# Shaping a nanobody against a thioredoxin family protein

The target is a thioredoxin family protein from Phyllobacteriaceae: MVTRVSRRELLKRSGAFAACALALPCGATASDVAPPPLVAVAEPVEAPAIDLADIEGNMHATADYRGKVVVVSFWAAWCAPCRRELPSLARLKRNLPFDRFAILAINLGDGPDRIRDFLSRIDHEGLVIVGDERTVLAKPWNVYGLPVSYAVDPAGQIRFSALGALEWDAATVRDQLFSLAV

The starting binder is a nanobody: QVQLQESGGGLVQAGGSLRLSCAASGRTFSFYMMGWFRKAPGKEREFVAAILPEDGSTYYADSVKGRFAFSRDNAKNTVYLQMNSLKPEDTAVYYCVALLFGSPDNLGADYFDYWGQGTQVTVSS

Computed backbone of the complex, before any changes:
Amino acid sequence: MVTRVSRRELLKRSGAFAACALALPCGATASDVAPPPLVAVAEPVEAPAIDLADIEGNMHATADYRGKVVVVSFWAAWCAPCRRELPSLARLKRNLPFDRFAILAINLGDGPDRIRDFLSRIDHEGLVIVGDERTVLAKPWNVYGLPVSYAVDPAGQIRFSALGALEWDAATVRDQLFSLAV
Amino acid sequence: QVQLQESGGGLVQAGGSLRLSCAASGRTFSFYMMGWFRKAPGKEREFVAAILPEDGSTYYADSVKGRFAFSRDNAKNTVYLQMNSLKPEDTAVYYCVALLFGSPDNLGADYFDYWGQGTQVTVSS
């Protein structure tokens, strides 16, 4: 809930209007800068444990991903913004080096048949789809709305978060994720 | 943390109507699946109805389908169960329930993390 500063606060900082605009257009004020799609967390913390099966029955544990940048993305079948963003996550996955990056798409609350029915209507190629039918990950991961995603560094620390849907295959997102890879 | 408070229970003649309300405290109400269970003397808790997160779909037990209507008002953090054509066998304590990110795959009583204290509904013959 970083509310943007008031208009009056911006005007005070732009009180040197004439000095700012003498040689250049005043289009480079702070109000024109788009926020980054992934938000850096103030205090990196150890990512909560994951120990769940994907929809194909393969187990996924947090320790399996040390050494990789991991995007952990939470979704549900009823979530319309989740439906819109998942194809971009799939495109991102296909464009990332598999040996340094992983994406876990964690479904909260749906059973396997509902998950498969949902996925049959969208591009999800390459995504690991983990089922959390009992929603056990929601509280440890501080998931209280959807979609929400976290970027975990190779040491297992949460470094970025995203509240709400993204275009995951955008260059700015990829640049932020690559900044975590060593 | 969610606290749930039911209201609107009472005594009503068979064939009558009653509207139950459940007010929820806390943020992110729109992401909770809300539901109703009921417990009659000598019986196990029984699923009555559920409504998916946001303004999602509703689900009903066969015994109440067509007679009960479940709705949510996310701006007021409140759900309503309109109960029409009430029968003596609808007599029970009705419990409001909630599960964050619930789905129709989570309608068993053991899935729900939050339970209200219950409101008595009595239908006289």
């Amino acid at each position: 809930m970083v509310t943007r500063v008031s208009r009056r606060e911006l005007l005070k900082r732009s009180g040197a209007f004439a000095a700012c605009a003498l040689a250049l257009p005043c289009g480079a004020t702070a109000s024109d800068v788009a926020p980054p799609p992934l938000v850096a967390v103030a205090e990196p913390v150890e990512a909560p444990a994951i120990d769940l099966a994907d929809i194909e029955g393969n187990m996924h544990a947090t320790a399996d991903y040390r050494g990789k940048v991991v995007v952990v993305s939470f979704w549900a079948a009823w979530c319309a913004p989740c439906r819109r963003e998942l194809p971009s996550l799939a495109r991102l996955k296909r464009n990332l080096p598999f040996d340094r990056f992983a994406i876990l798409a964690i479904n909260l609350g749906d059973g396997p048949d509902r998950i498969r029915d949902f996925l049959s209507r969208i591009d999800h190629e390459g995504l690991v789809i983990v089922g959390d039918e009992r929603t056990v990950l929601a509280k440890p991961w501080n998931v209280y709305g959807l979609p929400v995603s976290y970027a975990v560094d190779p040491a297992g620390q949460i470094r970025f978060s995203a509240l709400g849907a993204l275009e995951w295959d955008a260059a700015t997102v990829r640049d932020q994720l690559f900044s975590l890879a060593v | 943390q969610v606290q749930l408070q039911e209201s609107g229970g009472g005594l009503v003649q068979a064939g009558g109507s009653l509207r139950l309300s459940c007010a929820a405290s806390g943020r992110t109400f729109s992401f909770y699946m809300m539901g109703w269970f009921r417990k009659a003397p000598g019986k196990e808790r029984e699923f009555v109805a559920a409504i998916l997160p946001e303004d999602g779909s509703t689900y009903y037990a066969d015994s109440v389908k067509g007679r009960f209507a479940f709705s949510r008002d996310n701006a007021k953090n409140t759900v309503y169960l309109q109960m029409n054509s009430l029968k003596p066998e609808d007599t029970a304590v009705y419990y409001c329930v909630a599960l964050l990110f619930g789905s129709p795959d989570n309608l068993g009583a053991d899935y729900f993390d939050y339970w209200g204290q219950g409101t008595q509904v009595t239908v006289s013959s």

The site combines an aromatic and hydrophobic patch (target Trp78, Leu108, Ala138, Val143 and Tyr144) with charged neighbours (target Asp110, Arg114, Glu133 and Arg134). Numbering is sequential along each chain, with no antibody scheme. All structures and binding changes here are computed predictions, and none has been measured.

## Round 1: Ser30Arg + Leu99Lys

What happens when CDR1 and CDR3 each gain a positive charge?

Result: Predicted affinity is higher, and the pair becomes the current lead. Position 30 has no steady contact before or after. Lys99 grazes target Thr135, as leucine did, and also Arg134. Binder Ser103 trades a hydrogen bond to the target's Gly109 backbone for one to its Asp110, while binder Asn106 loses its hydrogen bonds. These shifts do not clearly explain the gain.

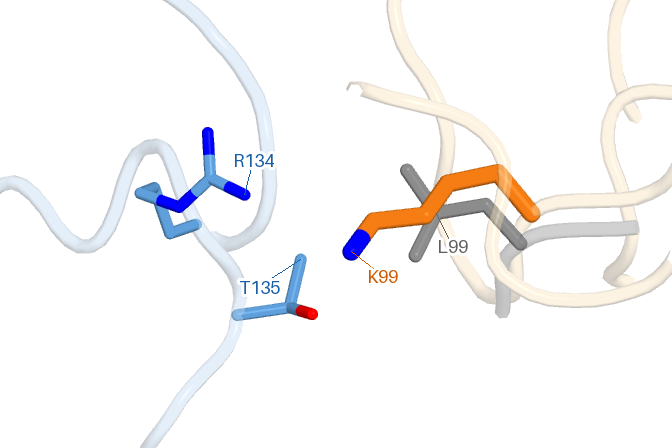
Leu99Lys near target Arg134 and Thr135, with the old side chain gray, the new one orange and target residues blue. Only one of the repeated predictions is pictured each time, with dashes for its possible hydrogen bonds; the discussion ignores those that don't recur across predictions.

## Round 2: Ser103His

How does an imidazole ring fare in place of this CDR3 hydroxyl?

Result: The mutation is predicted to be strongly deleterious and is dropped. Ser103 lies against target Gly109 and hydrogen-bonds to target Asp110; with histidine, no reliable binding geometry emerges. A small hydrogen-bonding group probably fits this loop better.

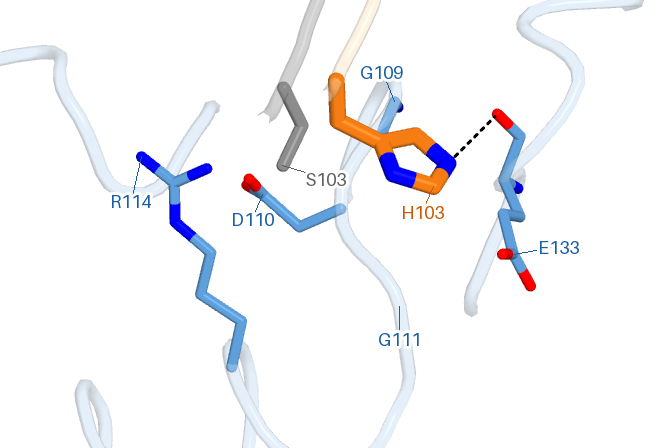
Ser103His with target Gly109, Asp110, Gly111, Arg114 and Glu133.

## Round 3: Thr28Gly + Phe31Ser + Asn106Tyr + Asp110Glu

What comes of shrinking two CDR1 side chains and enlarging two in CDR3?

Result: The set is predicted to boost binding and becomes the current lead. Gly28 gives up threonine's packing and hydrogen bond with target Tyr144. Ser31 now bonds to that residue's backbone, where phenylalanine rested on target Trp78 and Gly145.

Tyr106, replacing an asparagine with no steady partner, lies against target Gly111 and Glu133 and hydrogen-bonds to the latter. Binder position 110 only brushes target Arg134 either way. Binder Arg27 and Lys99 also gain hydrogen bonds, to target Asn142 and the Arg134 backbone respectively. The new polar links plausibly help, but no single mutation can be credited.

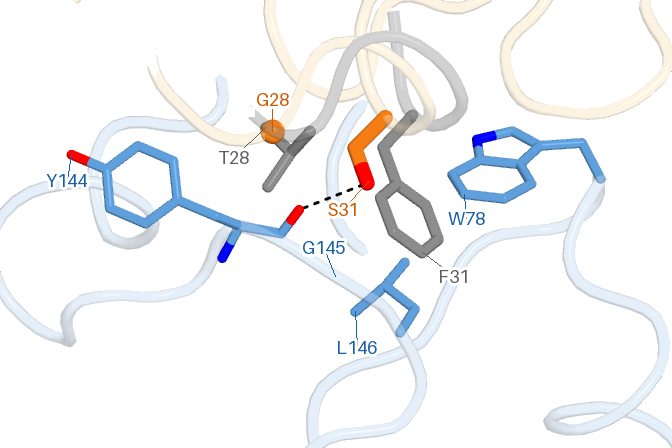
Phe31Ser and Thr28Gly with target Trp78, Tyr144, Gly145 and Leu146.

## Round 4: Leu100Val + Phe101Leu

What if two hydrophobic CDR3 residues become smaller?

Result: The predicted effect is sharply negative, so the current lead stays. Leu100 rests on target Tyr144, and Phe101 nestles among target Trp78, Leu108, Ala138 and residues 143 to 146. The variant cannot be placed with confidence, perhaps because the smaller pair underfills this patch.

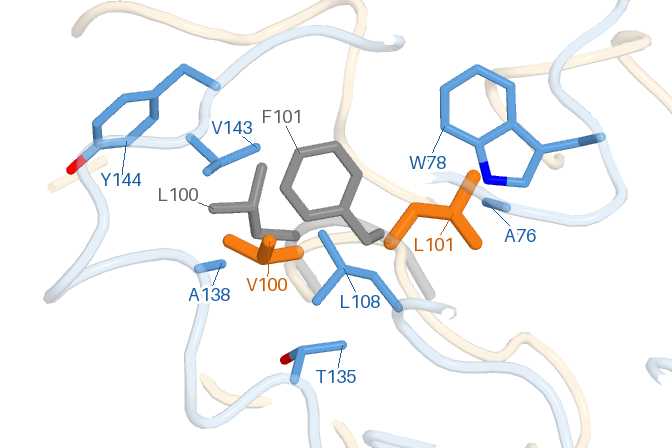
Phe101Leu and Leu100Val, overlaid on the earlier pose, with target Trp78, Leu108, Ala138, Val143 and Tyr144.

## Round 5: Phe101Tyr

What does adding a hydroxyl to this ring do?

Result: It is predicted to diminish binding greatly and is discarded. Tyr101 keeps most of phenylalanine's packing and adds hydrogen bonds to the backbone of target Val143, Tyr144 and Gly145, so the contacts alone do not explain the loss. Burying a hydroxyl may cost more in shed water than those bonds repay.

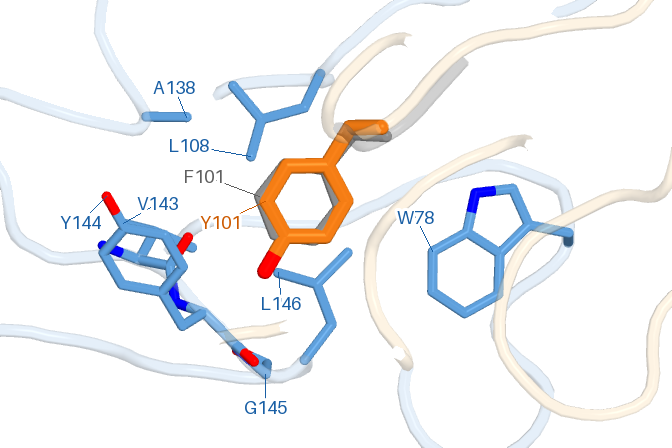
Phe101Tyr among target Trp78, Leu108, Ala138, Val143, Tyr144, Gly145 and Leu146.

## Round 6: Tyr111Arg

How does a CDR3 arginine fare beside a target arginine?

Result: This mutation is predicted to be beneficial and joins the current lead. Like tyrosine, binder Arg111 lies against target Arg134, and it adds a hydrogen bond to the backbone of target Glu133. Arginines can stack despite their like charges, which may make this pairing workable.

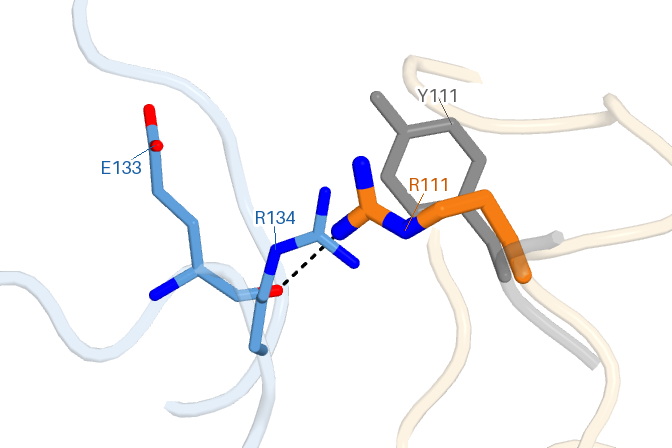
Tyr111Arg beside target Glu133 and Arg134.

## Round 7: Ser103Asp + Arg111Tyr

What follows from an acid at binder position 103 and a return to tyrosine at 111?

Result: Predicted affinity is far lower, and neither mutation is kept. No dependable pose is found. The reversal undoes the previous gain, but earlier designs docked with Tyr111, so suspicion falls on Asp103, which could repel serine's former partner, target Asp110.

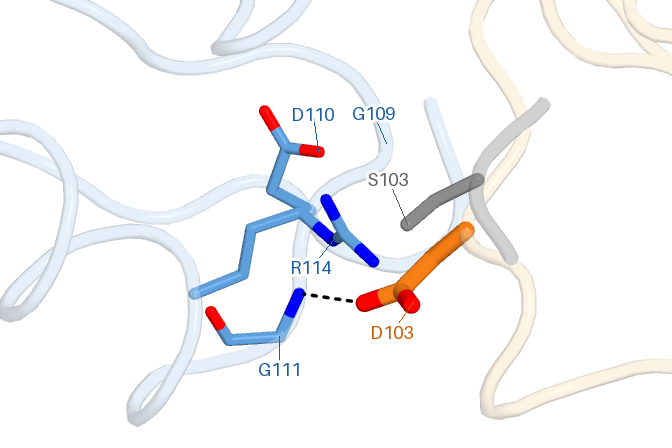
Ser103Asp with target Gly109, Asp110, Gly111 and Arg114.

## Round 8: Arg27Asn + Asp105Leu

What is the effect of removing a charge from both CDR1 and CDR3?

Result: The pair is predicted to be very harmful and is set aside. In the current lead, Arg27 hydrogen-bonds to target Asn142 and leans on Tyr144. Asp105 forms a salt bridge with target Arg114 and bonds to the target's Gly111 backbone. The variant's placement is uncertain; leucine cannot form a salt bridge, and asparagine lacks arginine's reach, so either could matter.

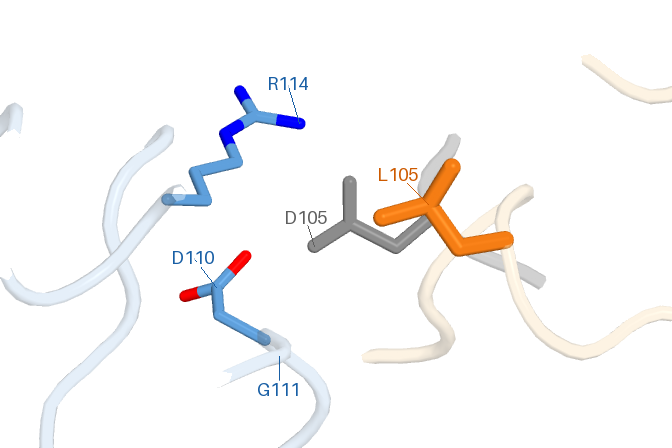
Asp105Leu with target Asp110, Gly111 and Arg114.

## Round 9: Arg27Gly + Ser31Gly + Leu100Phe + Asp105Tyr

How do two glycines in CDR1 combine with two aromatics in CDR3?

Result: The combination is predicted to be severely deleterious, leaving the current lead in place. No trustworthy complex is modelled. Binder Arg27, Ser31 and Leu100 all engage target Tyr144, and Asp105 pairs with target Arg114, so both ends of the interface change and blame cannot be assigned.

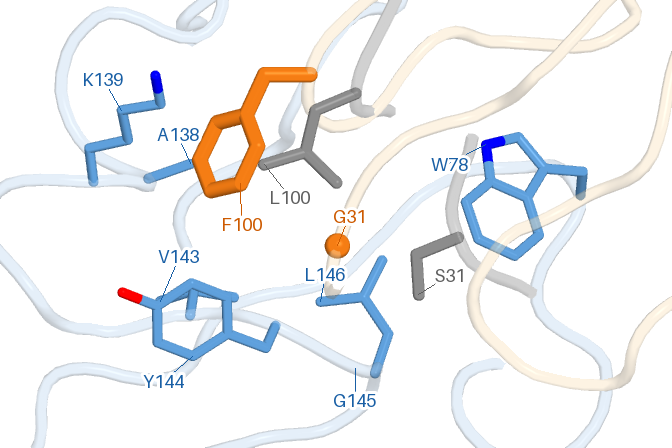
Leu100Phe and Ser31Gly with target Trp78, Ala138, Val143, Tyr144 and Gly145.

## Round 10: Leu100Asp + Phe101Leu

What if leucine at binder position 101 has an acidic neighbour?

Result: Predicted affinity is much lower, and the pair is rejected. Again the docking is unreliable. A charge likely suits the face of target Tyr144 less than Leu100 does, and the Phe101 ring is gone from its pocket. Round 4 shares Phe101Leu, though neither round isolates it.

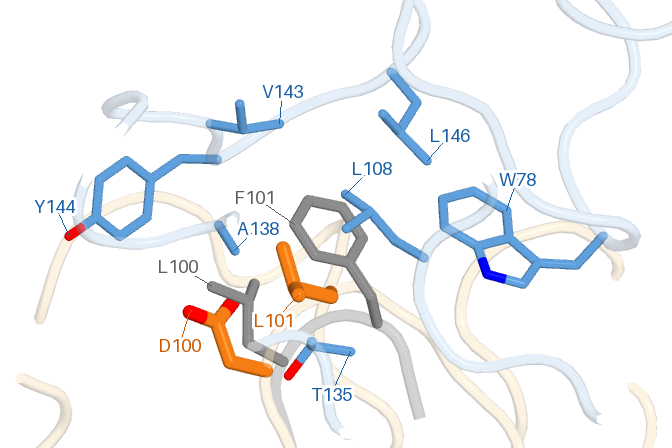
Phe101Leu and Leu100Asp, overlaid on the earlier pose, with target Trp78, Leu108, Ala138, Val143 and Tyr144.

## Round 11: Ser31His

What does histidine do at this CDR1 position?

Result: The predicted effect is strongly negative, so serine stays. His31 touches target Gly145 but loses serine's hydrogen bond to the Tyr144 backbone. The bonds from binder Arg27 to target Asn142 and from binder Lys99 to the target's Arg134 backbone also disappear, suggesting that the ring shifts the binder's seating.

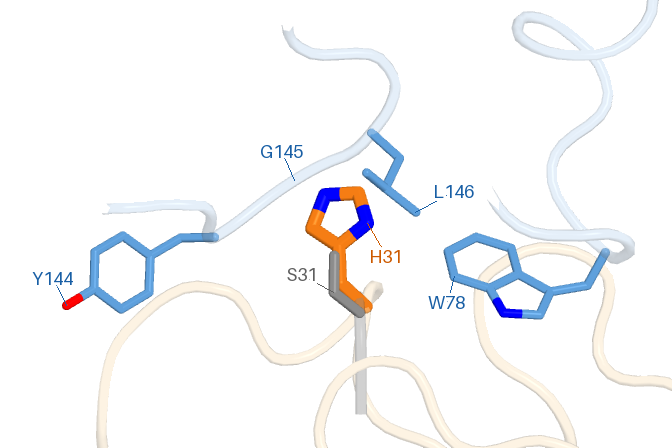
Ser31His with target Trp78, Tyr144, Gly145 and Leu146.

## Round 12: Phe101Tyr + Gly102Pro

How does tyrosine at binder position 101 behave next to a proline?

Result: Together they are predicted to diminish binding steeply and are dropped. Tyrosine alone still docked in the hydrophobic pocket, whereas this pair finds no convincing pose. Gly102 only skims target Trp78, so proline may act by restricting the loop's backbone.

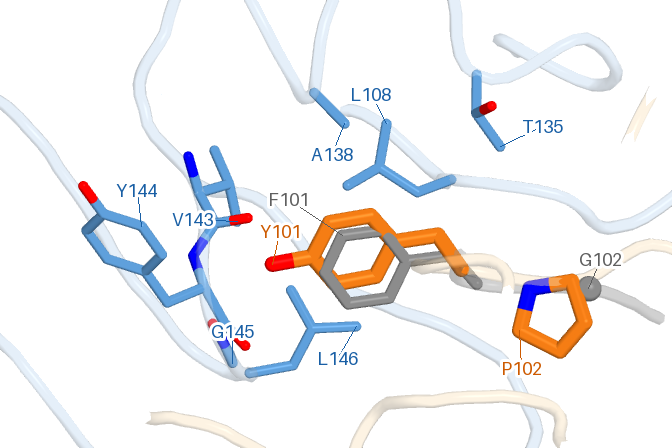
Phe101Tyr and Gly102Pro with target Leu108, Ala138, Val143, Tyr144, Gly145 and Leu146.

## Round 13: Gly102Lys

What about a long, charged side chain at that CDR3 position?

Result: Lysine is predicted to be highly harmful, and the current lead keeps glycine. The variant has no settled placement, which losing a faint touch on target Trp78 hardly explains. Glycine may allow a backbone turn that both lysine and proline resist.

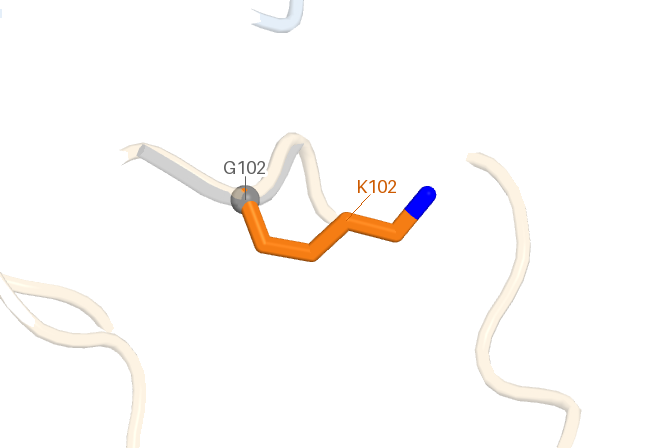
Gly102Lys, with no target residue close enough to be drawn.

## Round 14: Leu52Ile + Asp55Glu

What do two conservative CDR2 mutations bring?

Result: They are predicted to be helpful and enter the current lead. Ile52 brushes target Trp78, whereas leucine had no steady contact, and position 55 has none with either acid. So small a contact change leaves the gain largely unexplained.

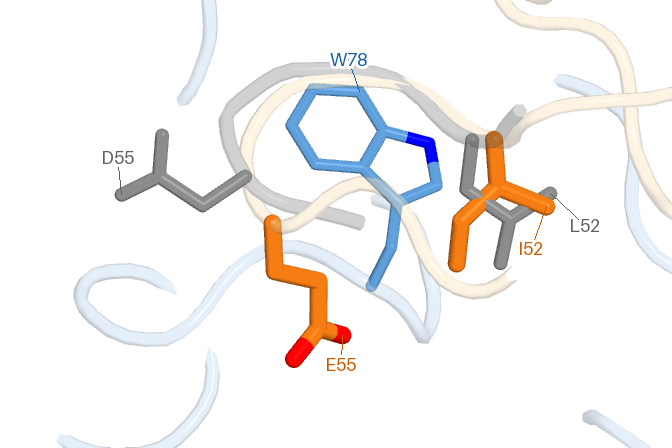
Leu52Ile and Asp55Glu near target Trp78.

## Round 15: Ser103Arg + Asp105Asn

What happens when this stretch of CDR3 turns from negative to positive?

Result: Predicted affinity is markedly lower, and the current lead stands. Arg103 replaces serine's hydrogen bond to target Asp110 with a salt bridge and touches target Trp78 and Gly109, but sits near the like-charged target Arg114. Asn105 bonds to target Glu133, giving up aspartate's links to target Arg114 and Gly111. Binder Pro104 and Tyr106 lose packing too. The new salt bridge apparently cannot compensate.

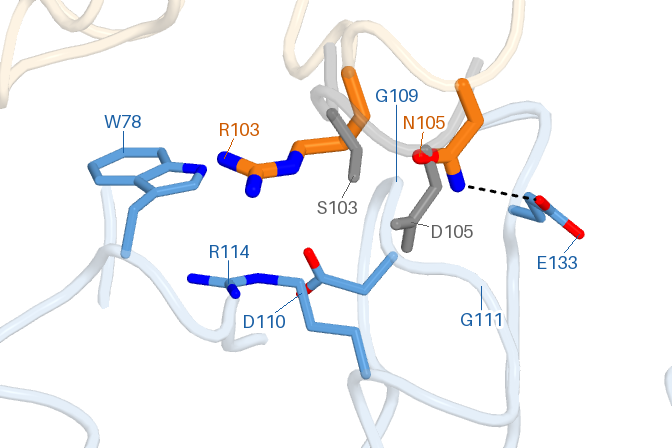
Ser103Arg and Asp105Asn with target Trp78, Gly109, Asp110, Gly111, Arg114 and Glu133.

## Round 16: Leu100Phe + Glu110His

How do rings fare at these two CDR3 positions?

Result: The pair is predicted to be deleterious, though less drastically, and is not kept. Phe100 retains leucine's contact with target Tyr144, reaches Ala138 and bonds through its backbone to Thr135. Binder position 110 has no steady partner either way. Binder Arg27 and Lys99 lose hydrogen bonds to target Asn142 and Thr135 respectively, which may outweigh the added packing.

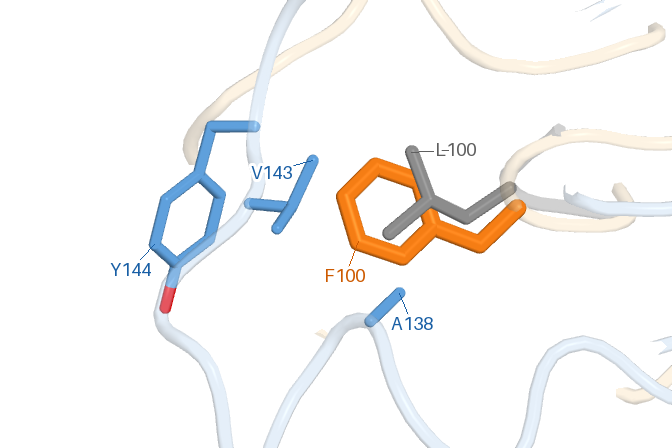
Leu100Phe with target Ala138, Val143 and Tyr144.

## What this target wants

The best design comes from round 14 and carries the mutations of rounds 1, 3, 6 and 14. Its interface is confidently modelled, and its predicted affinity is far higher than at the start.

Its sequence is: QVQLQESGGGLVQAGGSLRLSCAASGRGFRSYMMGWFRKAPGKEREFVAAIIPEEGSTYYADSVKGRFAFSRDNAKNTVYLQMNSLKPEDTAVYYCVAKLFGSPDYLGAERFDYWGQGTQVTVSS

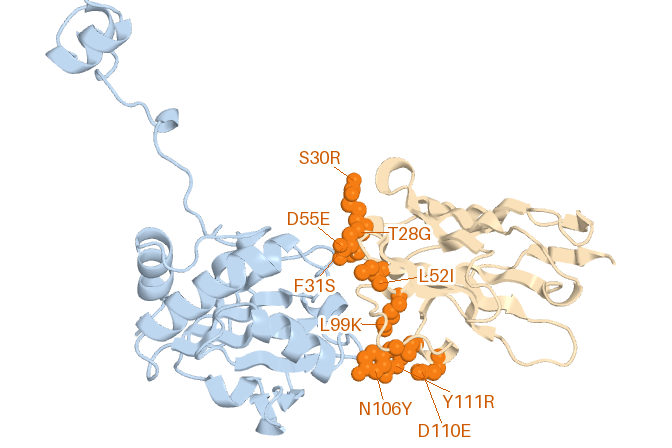
The final complex, with the target pale blue, the binder pale orange and side chains that differ from the start as orange spheres.

At the hydrophobic patch, the predictions favor binder Phe101 in the pocket, Leu100 on target Tyr144, and Pro53 and Glu54 against target Trp78, with a flexible Gly102 alongside. They favor small hydroxyl side chains at binder positions 31 and 103, bonding to the target's Tyr144 backbone and Asp110 respectively.

Around the rim, the favored design pairs binder Asp105 with target Arg114, Tyr106 with target Glu133, Arg27 with target Asn142, Lys99 with target Thr135, and Arg111 with target Arg134. Of these, only Arg111 is tested alone.

The predictions argue against a hydroxyl on the binder's ring at 101, histidine at 31, bulk or charge at 103, and replacing Gly102. Combinations that alter Leu100 or remove the acid at 105 also fare poorly, even when they bring new contacts.